Scientist: The target is ribosome-binding factor A from Methylococcaceae: MAREFARNARVSSQLHKELAVVMQTVMKDPRLGFVTVSDVEVSRDLAIAKIYVSLFDADAAQVSEKMAILTDAANYIRLEVGKRMKMRRVPHFKFIYDDALETGMRISKLLDGSDTEGLE

The starting antibody Fv, numbered sequentially along each chain, is: VH: QVQLQQPGAELVKPGTSMKLSCKASGYTFTSYFMHWVKQRPGQGLEWIGMISPRYDLTKYNENFKSKATLTVDKSSSTAYMQFSSLTSEDSAVYYCVRNIPGDRGTGRVLAYWGQGTTLTVSS VL: DIVLTQSPASLAVSLGQRATISCRASESLLFLDNYLLHWYQQKPGQPPKLLIFRASTLQSGIPVRFSGSGSRTDFTLTINPVEADDVATYYCHQHVKSPRTFGSGTKLEIK

All structures and binding outcomes here are computed rather than measured.

The first round is VH Gly105Met. Would this variant be preferred over the starting design?

Colleague: No, the starting design is predicted to bind better. Gly105 sits in CDR-H3, where its backbone hydrogen-bonds to the target's Asp99. With methionine, the antibody has no reliable predicted placement on the target. A long side chain may fit this part of the loop poorly, though that is only an inference.

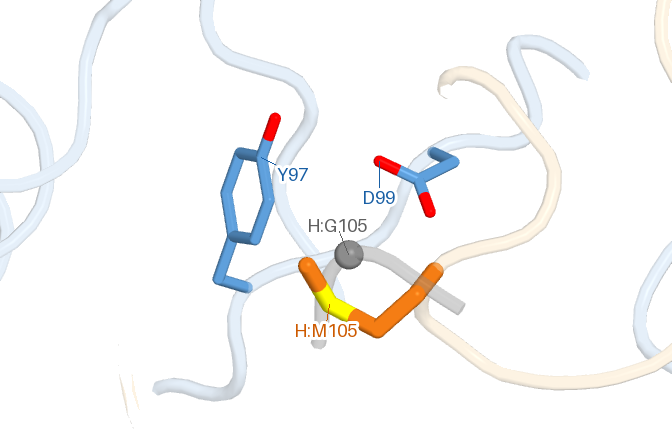
VH Gly105Met is overlaid on the earlier pose near target Tyr97 and Asp99, with the old residue in gray, the new in orange and the target's in blue. Dashes in these pictures mark polar contacts in a single prediction; the text goes by what most predictions agree on, which may be fewer bonds.

Scientist: Do VH Leu57Ile and VH Arg108Leu together leave binding unchanged?

Colleague: No, predicted binding drops sharply. Leu57 in CDR-H2 rests against target Phe34 and Phe56. Arg108 in CDR-H3 forms a salt bridge with target Asp99 and hydrogen-bonds to target Tyr97 and the backbone of Ala58. The variant yields no trustworthy complex. Leucine cannot replace arginine's polar interactions, and isoleucine branches differently from leucine, so either mutation could be responsible.

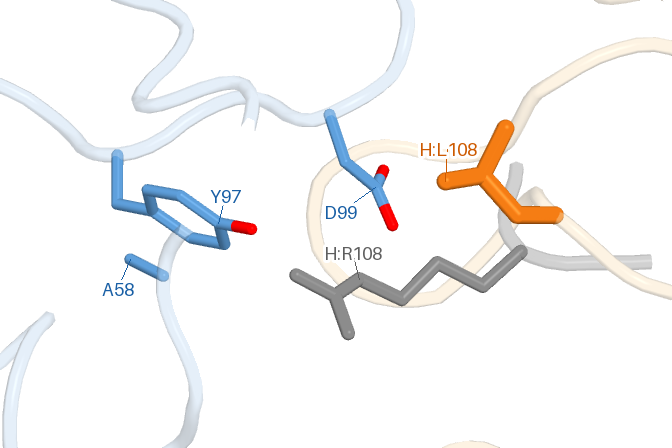
VH Arg108Leu is shown with target Ala58, Tyr97 and Asp99.

Scientist: Up, down or flat: how does VH Leu57Ala affect binding?

Colleague: Down, by the prediction, and the binding mode becomes uncertain. Alanine is probably too short to cover target Phe34 and Phe56 as leucine does, which suggests this aromatic patch needs a sizeable hydrophobic partner. The starting design stays.

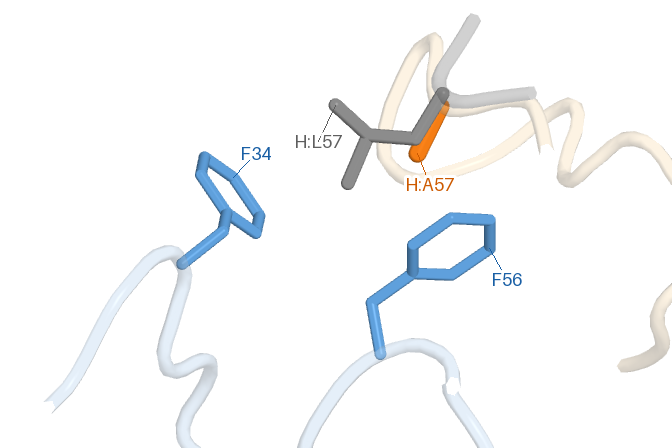
VH Leu57Ala is laid onto the earlier pose beside target Phe34 and Phe56.

Scientist: In what direction, if any, would VH Thr30Ile with VL Phe31Val move binding?

Colleague: Steeply downward in the model. VH Thr30 in CDR-H1 only grazes target Leu101 and Glu102, whereas VL Phe31 in CDR-L1 lies against target Asp59, Ala60, Val63 and Tyr97. No dependable pose emerges for the pair. Shrinking that broad ring to valine looks the likelier cause, but neither mutation is tested alone.

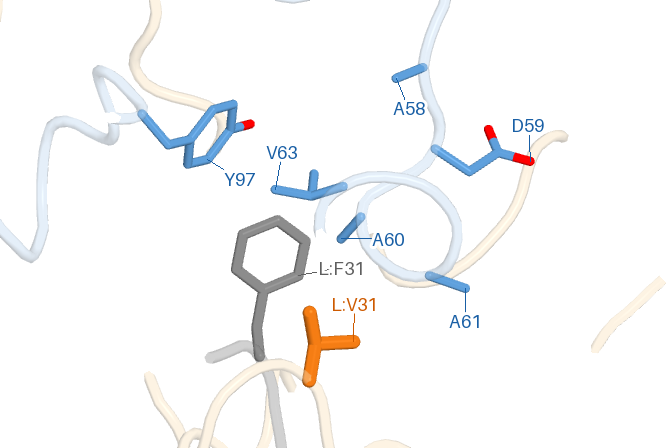
VL Phe31Val is shown with target Ala58, Asp59, Ala60, Ala61, Val63 and Tyr97.

Scientist: Is binding preserved, improved or reduced following VH Ser31Leu?

Colleague: Improved, according to the prediction, so this becomes the best design so far. The serine in CDR-H1 makes a backbone hydrogen bond with target Leu101 and also hydrogen-bonds to target Glu102. Leucine merely brushes the target from Ala100 to Gly104, but the pose shifts.

VH Tyr32 now meets target Thr103, VH Phe33 meets target Glu102, and VH Asn99 hydrogen-bonds to that glutamate's backbone. In exchange, VH Arg54 loses its salt bridge to target Glu102, VH Ser52 leaves target Phe56, and VH Pro101 leaves target Arg106. The benefit seems to come from the repositioning more than from leucine's own contacts.

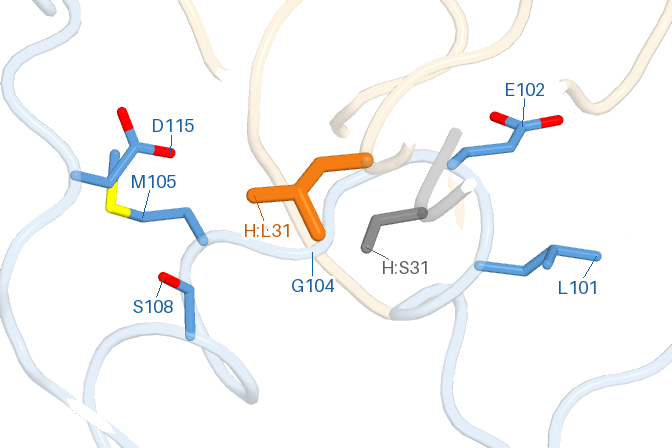
VH Ser31Leu is shown among target Leu101, Glu102, Gly104, Met105, Ser108 and Asp115.

Scientist: What's the binding verdict on adding VH Arg108Val and VL Ser60Ile?

Colleague: Unfavorable, with much weaker predicted binding. VH Arg108 by now pairs with both target Asp99 and Glu102 and keeps its hydrogen bonds, while VL Ser60 in CDR-L2 scarcely reaches target Glu120. The variant cannot be placed with confidence. Both pairs that make position 108 hydrophobic fare badly, which points to a need for positive charge beside those acids, though an accompanying mutation clouds each case.

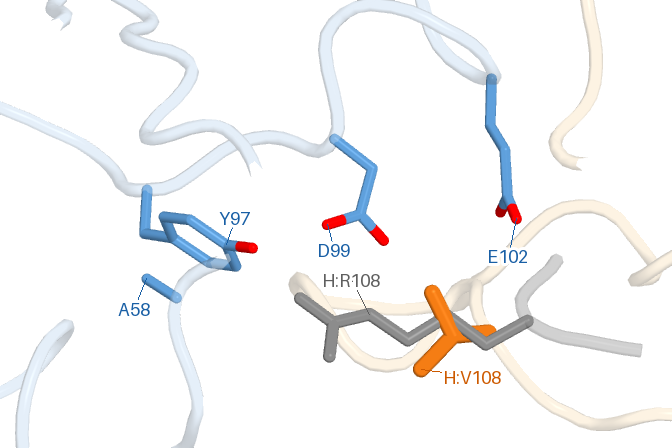
VH Arg108Val is shown with target Ala58, Tyr97, Asp99 and Glu102.

Scientist: Would a VH Arg98Gln variant be preferred over the best design so far?

Colleague: No, the best design so far is predicted to bind far better. Neither arginine nor glutamine makes a lasting target contact from this position at the base of CDR-H3. Yet the pose moves, and VH Gly102 loses a backbone hydrogen bond to target Thr103. That hardly explains so large a drop; perhaps the arginine supports the loop's shape.

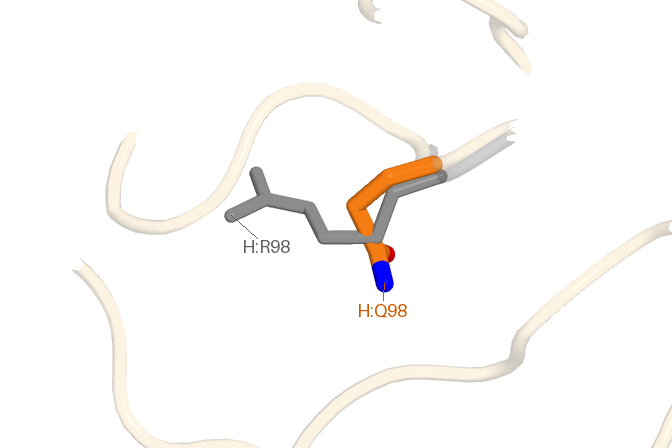
VH Arg98Gln is shown with the old binder laid onto the new pose and no target residue near enough to draw.

Scientist: Does VH Gly105Val leave binding unchanged?

Colleague: No, predicted binding goes up, and valine is carried forward alongside VH Leu31. Glycine's backbone hydrogen bond to target Asp99 gives way to a faint touch, and the pose shifts. The neighboring VH Arg104 gains a salt bridge to target Glu41, and both hydrogen-bonds to and lies against target Tyr52. Meanwhile VH Gly102 loses its bond to target Thr103, and VH Arg108 and VL Phe31 let go of target Tyr97.

Compact, branched valine may steer the loop so that Arg104 reaches the target's strands. Methionine's poorer result here comes from a design without VH Leu31, so either side-chain shape or context could account for the difference.

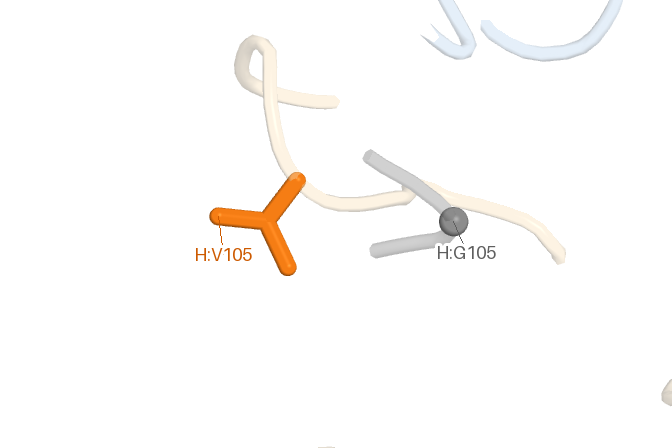
VH Gly105Val is shown with the old binder laid onto the new pose and no target residue within drawing range.

Scientist: Up, down or flat for VH Gly26Val with VL Lys97His?

Colleague: Down, as modelled, so both are dropped. VH position 26 in CDR-H1 stays clear of the target, and histidine in CDR-L3 rests on target Asp59 as lysine does. Elsewhere, VH Arg104 loses its salt bridge to target Glu41 and its hydrogen bond to target Tyr52. Those losses may matter, as may a mostly neutral histidine beside an acid, but I cannot separate the mutations' effects.

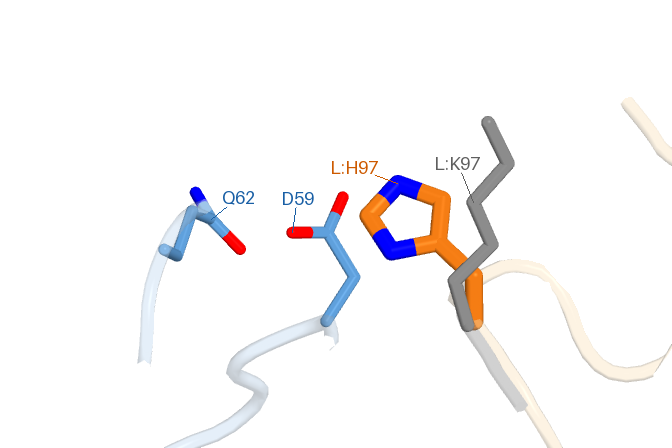
VL Lys97His is shown with target Asp59 and Gln62.

Scientist: Which way would VH Thr28Phe with VH Phe33Leu move binding?

Colleague: Upward in the prediction, making this the best design so far. Both lie in CDR-H1. Thr28 has no persistent target contact, but phenylalanine reaches target Ile107, Thr116, Glu117 and Leu119. Leucine at 33 keeps the old ring's partners, target Phe56, Leu101 and Glu102. VH Leu31 also settles against target Met105 and Leu110, with a backbone hydrogen bond to that methionine. More buried hydrophobic surface plausibly explains the gain, though the credit belongs to the pair.

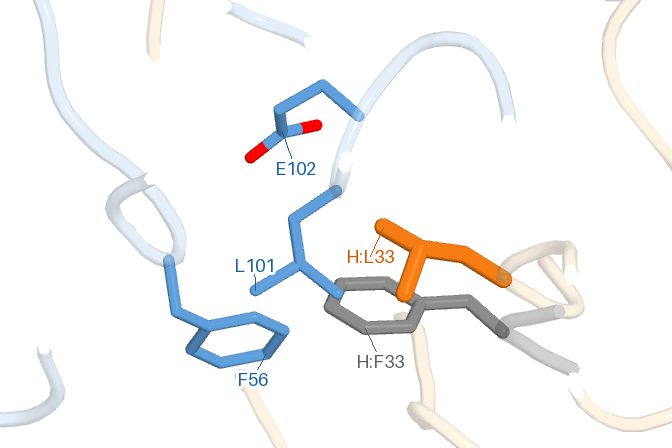
VH Phe33Leu is shown with target Phe56, Leu101 and Glu102.

Scientist: Is binding preserved, improved or reduced following VH Arg54Lys?

Colleague: Essentially preserved, the model says. This CDR-H2 arginine now forms a salt bridge with target Asp115, and lysine does the same. Either positive side chain seems adequate, and with no clear gain, arginine stays.

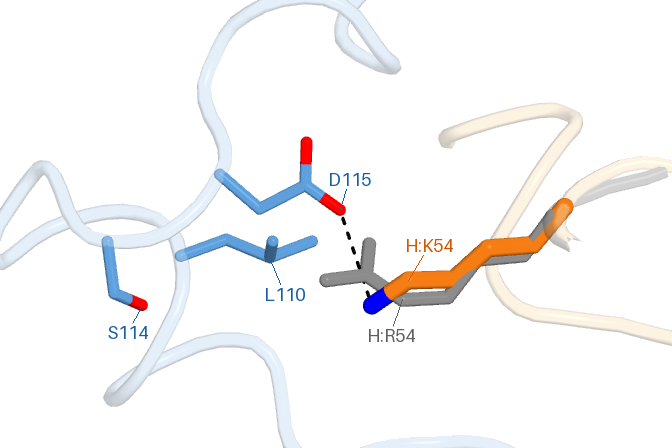
VH Arg54Lys is shown with target Leu110, Ser114 and Asp115.

Scientist: What's the verdict on VH Leu33Gly with VH Gly102Val?

Colleague: Unfavorable: binding is expected to be far weaker. Leu33 covers target Phe56, Leu101 and Glu102, and Gly102 in CDR-H3 again shares a backbone hydrogen bond with target Thr103. No convincing pose is found for the variant. Glycine at 33 could leave a cavity, and valine at 102 could crowd a close backbone approach; either might suffice.

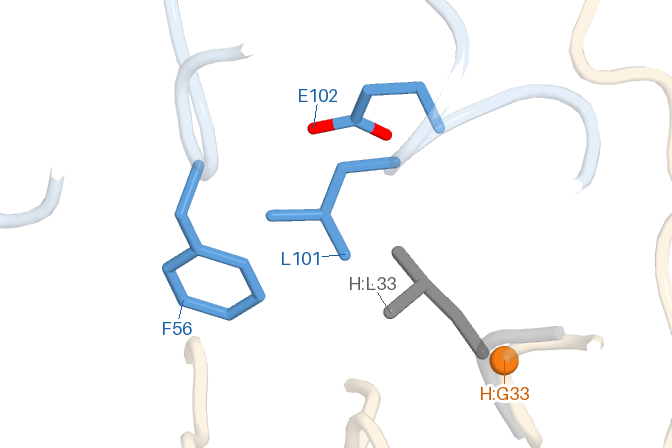
VH Leu33Gly is overlaid on the earlier pose with target Phe56, Leu101 and Glu102.

Scientist: Would VH Tyr32His be preferred over the best design so far?

Colleague: No, neither is predicted to bind clearly better, so tyrosine remains. It lies against target Thr103 and Gly104 from CDR-H1, while the smaller histidine only skims them. VH Gly102 also loses its backbone bond to target Thr103, so these particular contacts appear to have some slack.

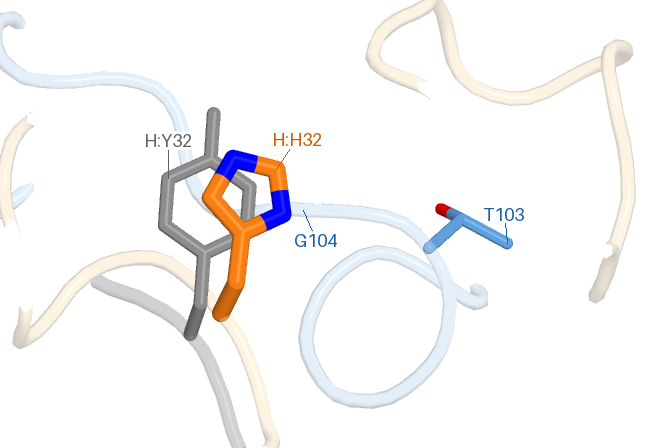
VH Tyr32His is shown beside target Thr103 and Gly104.

Scientist: Do VH Gly26Ser and VH Phe28Tyr leave binding unchanged?

Colleague: Yes, predicted binding is about the same, and neither is kept. Serine adds a glancing contact with target Leu119. Tyrosine stays against target Ile107 and Leu119, but trades Thr116 and Glu117 for Gly118, hydrogen-bonding to its backbone. Either aromatic ring seems to suit this spot, and the extra hydrogen bond brings no evident net benefit in this pair.

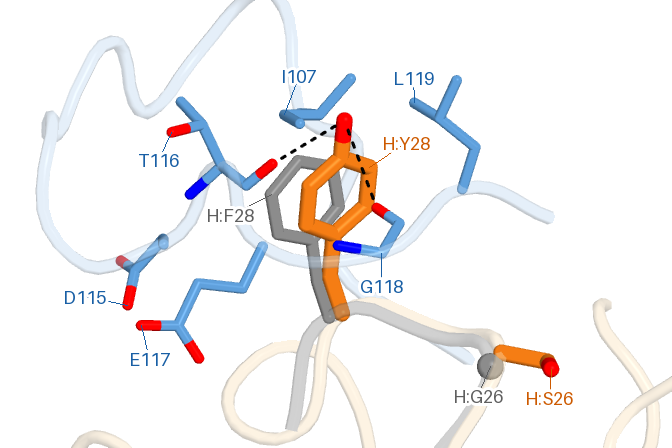
VH Phe28Tyr and VH Gly26Ser are shown with target Ile107, Asp115, Thr116, Glu117, Gly118 and Leu119.

Scientist: Up, down or flat for VH Arg104Tyr?

Colleague: Far down, by the prediction. Arg104 forms salt bridges with target Asp39, Glu41 and Asp98, hydrogen-bonds to and lies against target Tyr52, and shares a backbone bond with target Asp99. That apparently outweighs the like charge of nearby target Arg106. Neutral tyrosine holds no stable contact, and the pose shifts, pulling VH Phe28 off target Ile107 and Thr116, and VH Leu31 off target Leu110. The arginine seems to anchor the wider interface.

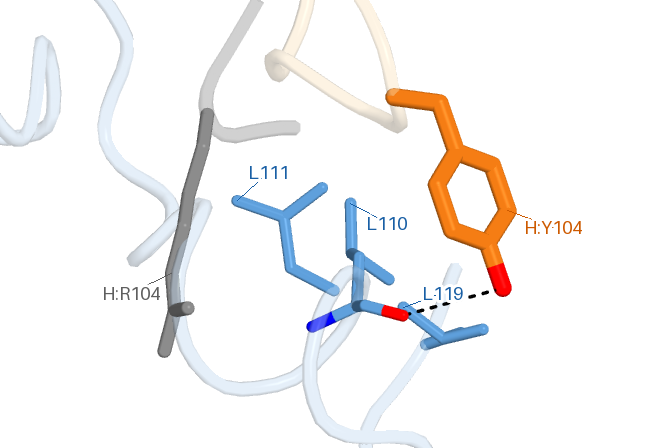
VH Arg104Tyr is shown with the old binder laid onto the new pose, along with target Leu110, Leu111 and Leu119.

Scientist: Which design comes out best overall?

Colleague: The one carrying VH Thr28Phe, Ser31Leu, Phe33Leu and Gly105Val. It is predicted to bind far better than the start, with a confidently modelled interface: VH: QVQLQQPGAELVKPGTSMKLSCKASGYFFTLYLMHWVKQRPGQGLEWIGMISPRYDLTKYNENFKSKATLTVDKSSSTAYMQFSSLTSEDSAVYYCVRNIPGDRVTGRVLAYWGQGTTLTVSS VL: DIVLTQSPASLAVSLGQRATISCRASESLLFLDNYLLHWYQQKPGQPPKLLIFRASTLQSGIPVRFSGSGSRTDFTLTINPVEADDVATYYCHQHVKSPRTFGSGTKLEIK

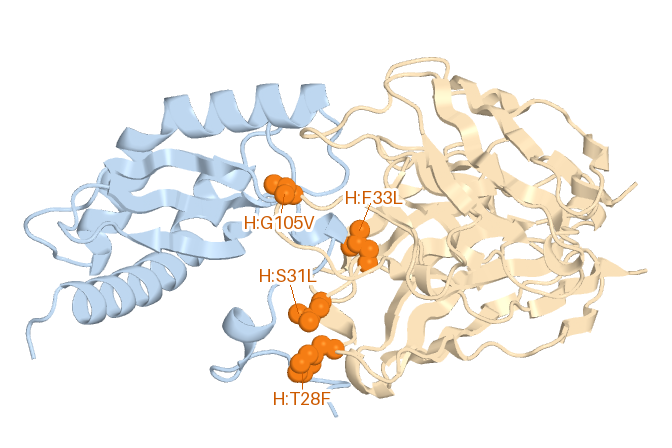
The whole final complex shows the target in pale blue, the binder in pale orange and the side chains that differ from the start as orange spheres.

Scientist: What does this target want from a binder?

Colleague: The predictions favor positive charge against its acidic patches. VH Arg104, facing target Asp39, Glu41 and Asp98, is the clearest case. VH Arg108 near target Asp99 probably matters too, and either arginine or lysine serves at VH 54 opposite target Asp115.

They also favor hydrophobic cover: VH Leu57 over target Phe34 and Phe56, leucine or phenylalanine at VH 33 against target Phe56 and Leu101, and VH Leu31 with an aromatic at VH 28 around target Ile107. VL Phe31 by target Val63 is probably worth keeping. In CDR-H3, they favor valine at VH 105, at least alongside Leu31, and retaining Arg98 although it makes no steady target contact.

They argue against neutralizing the CDR-H3 arginines or cutting the hydrophobic contacts down to small side chains, with the caution that evidence from paired mutations is less certain for any one position.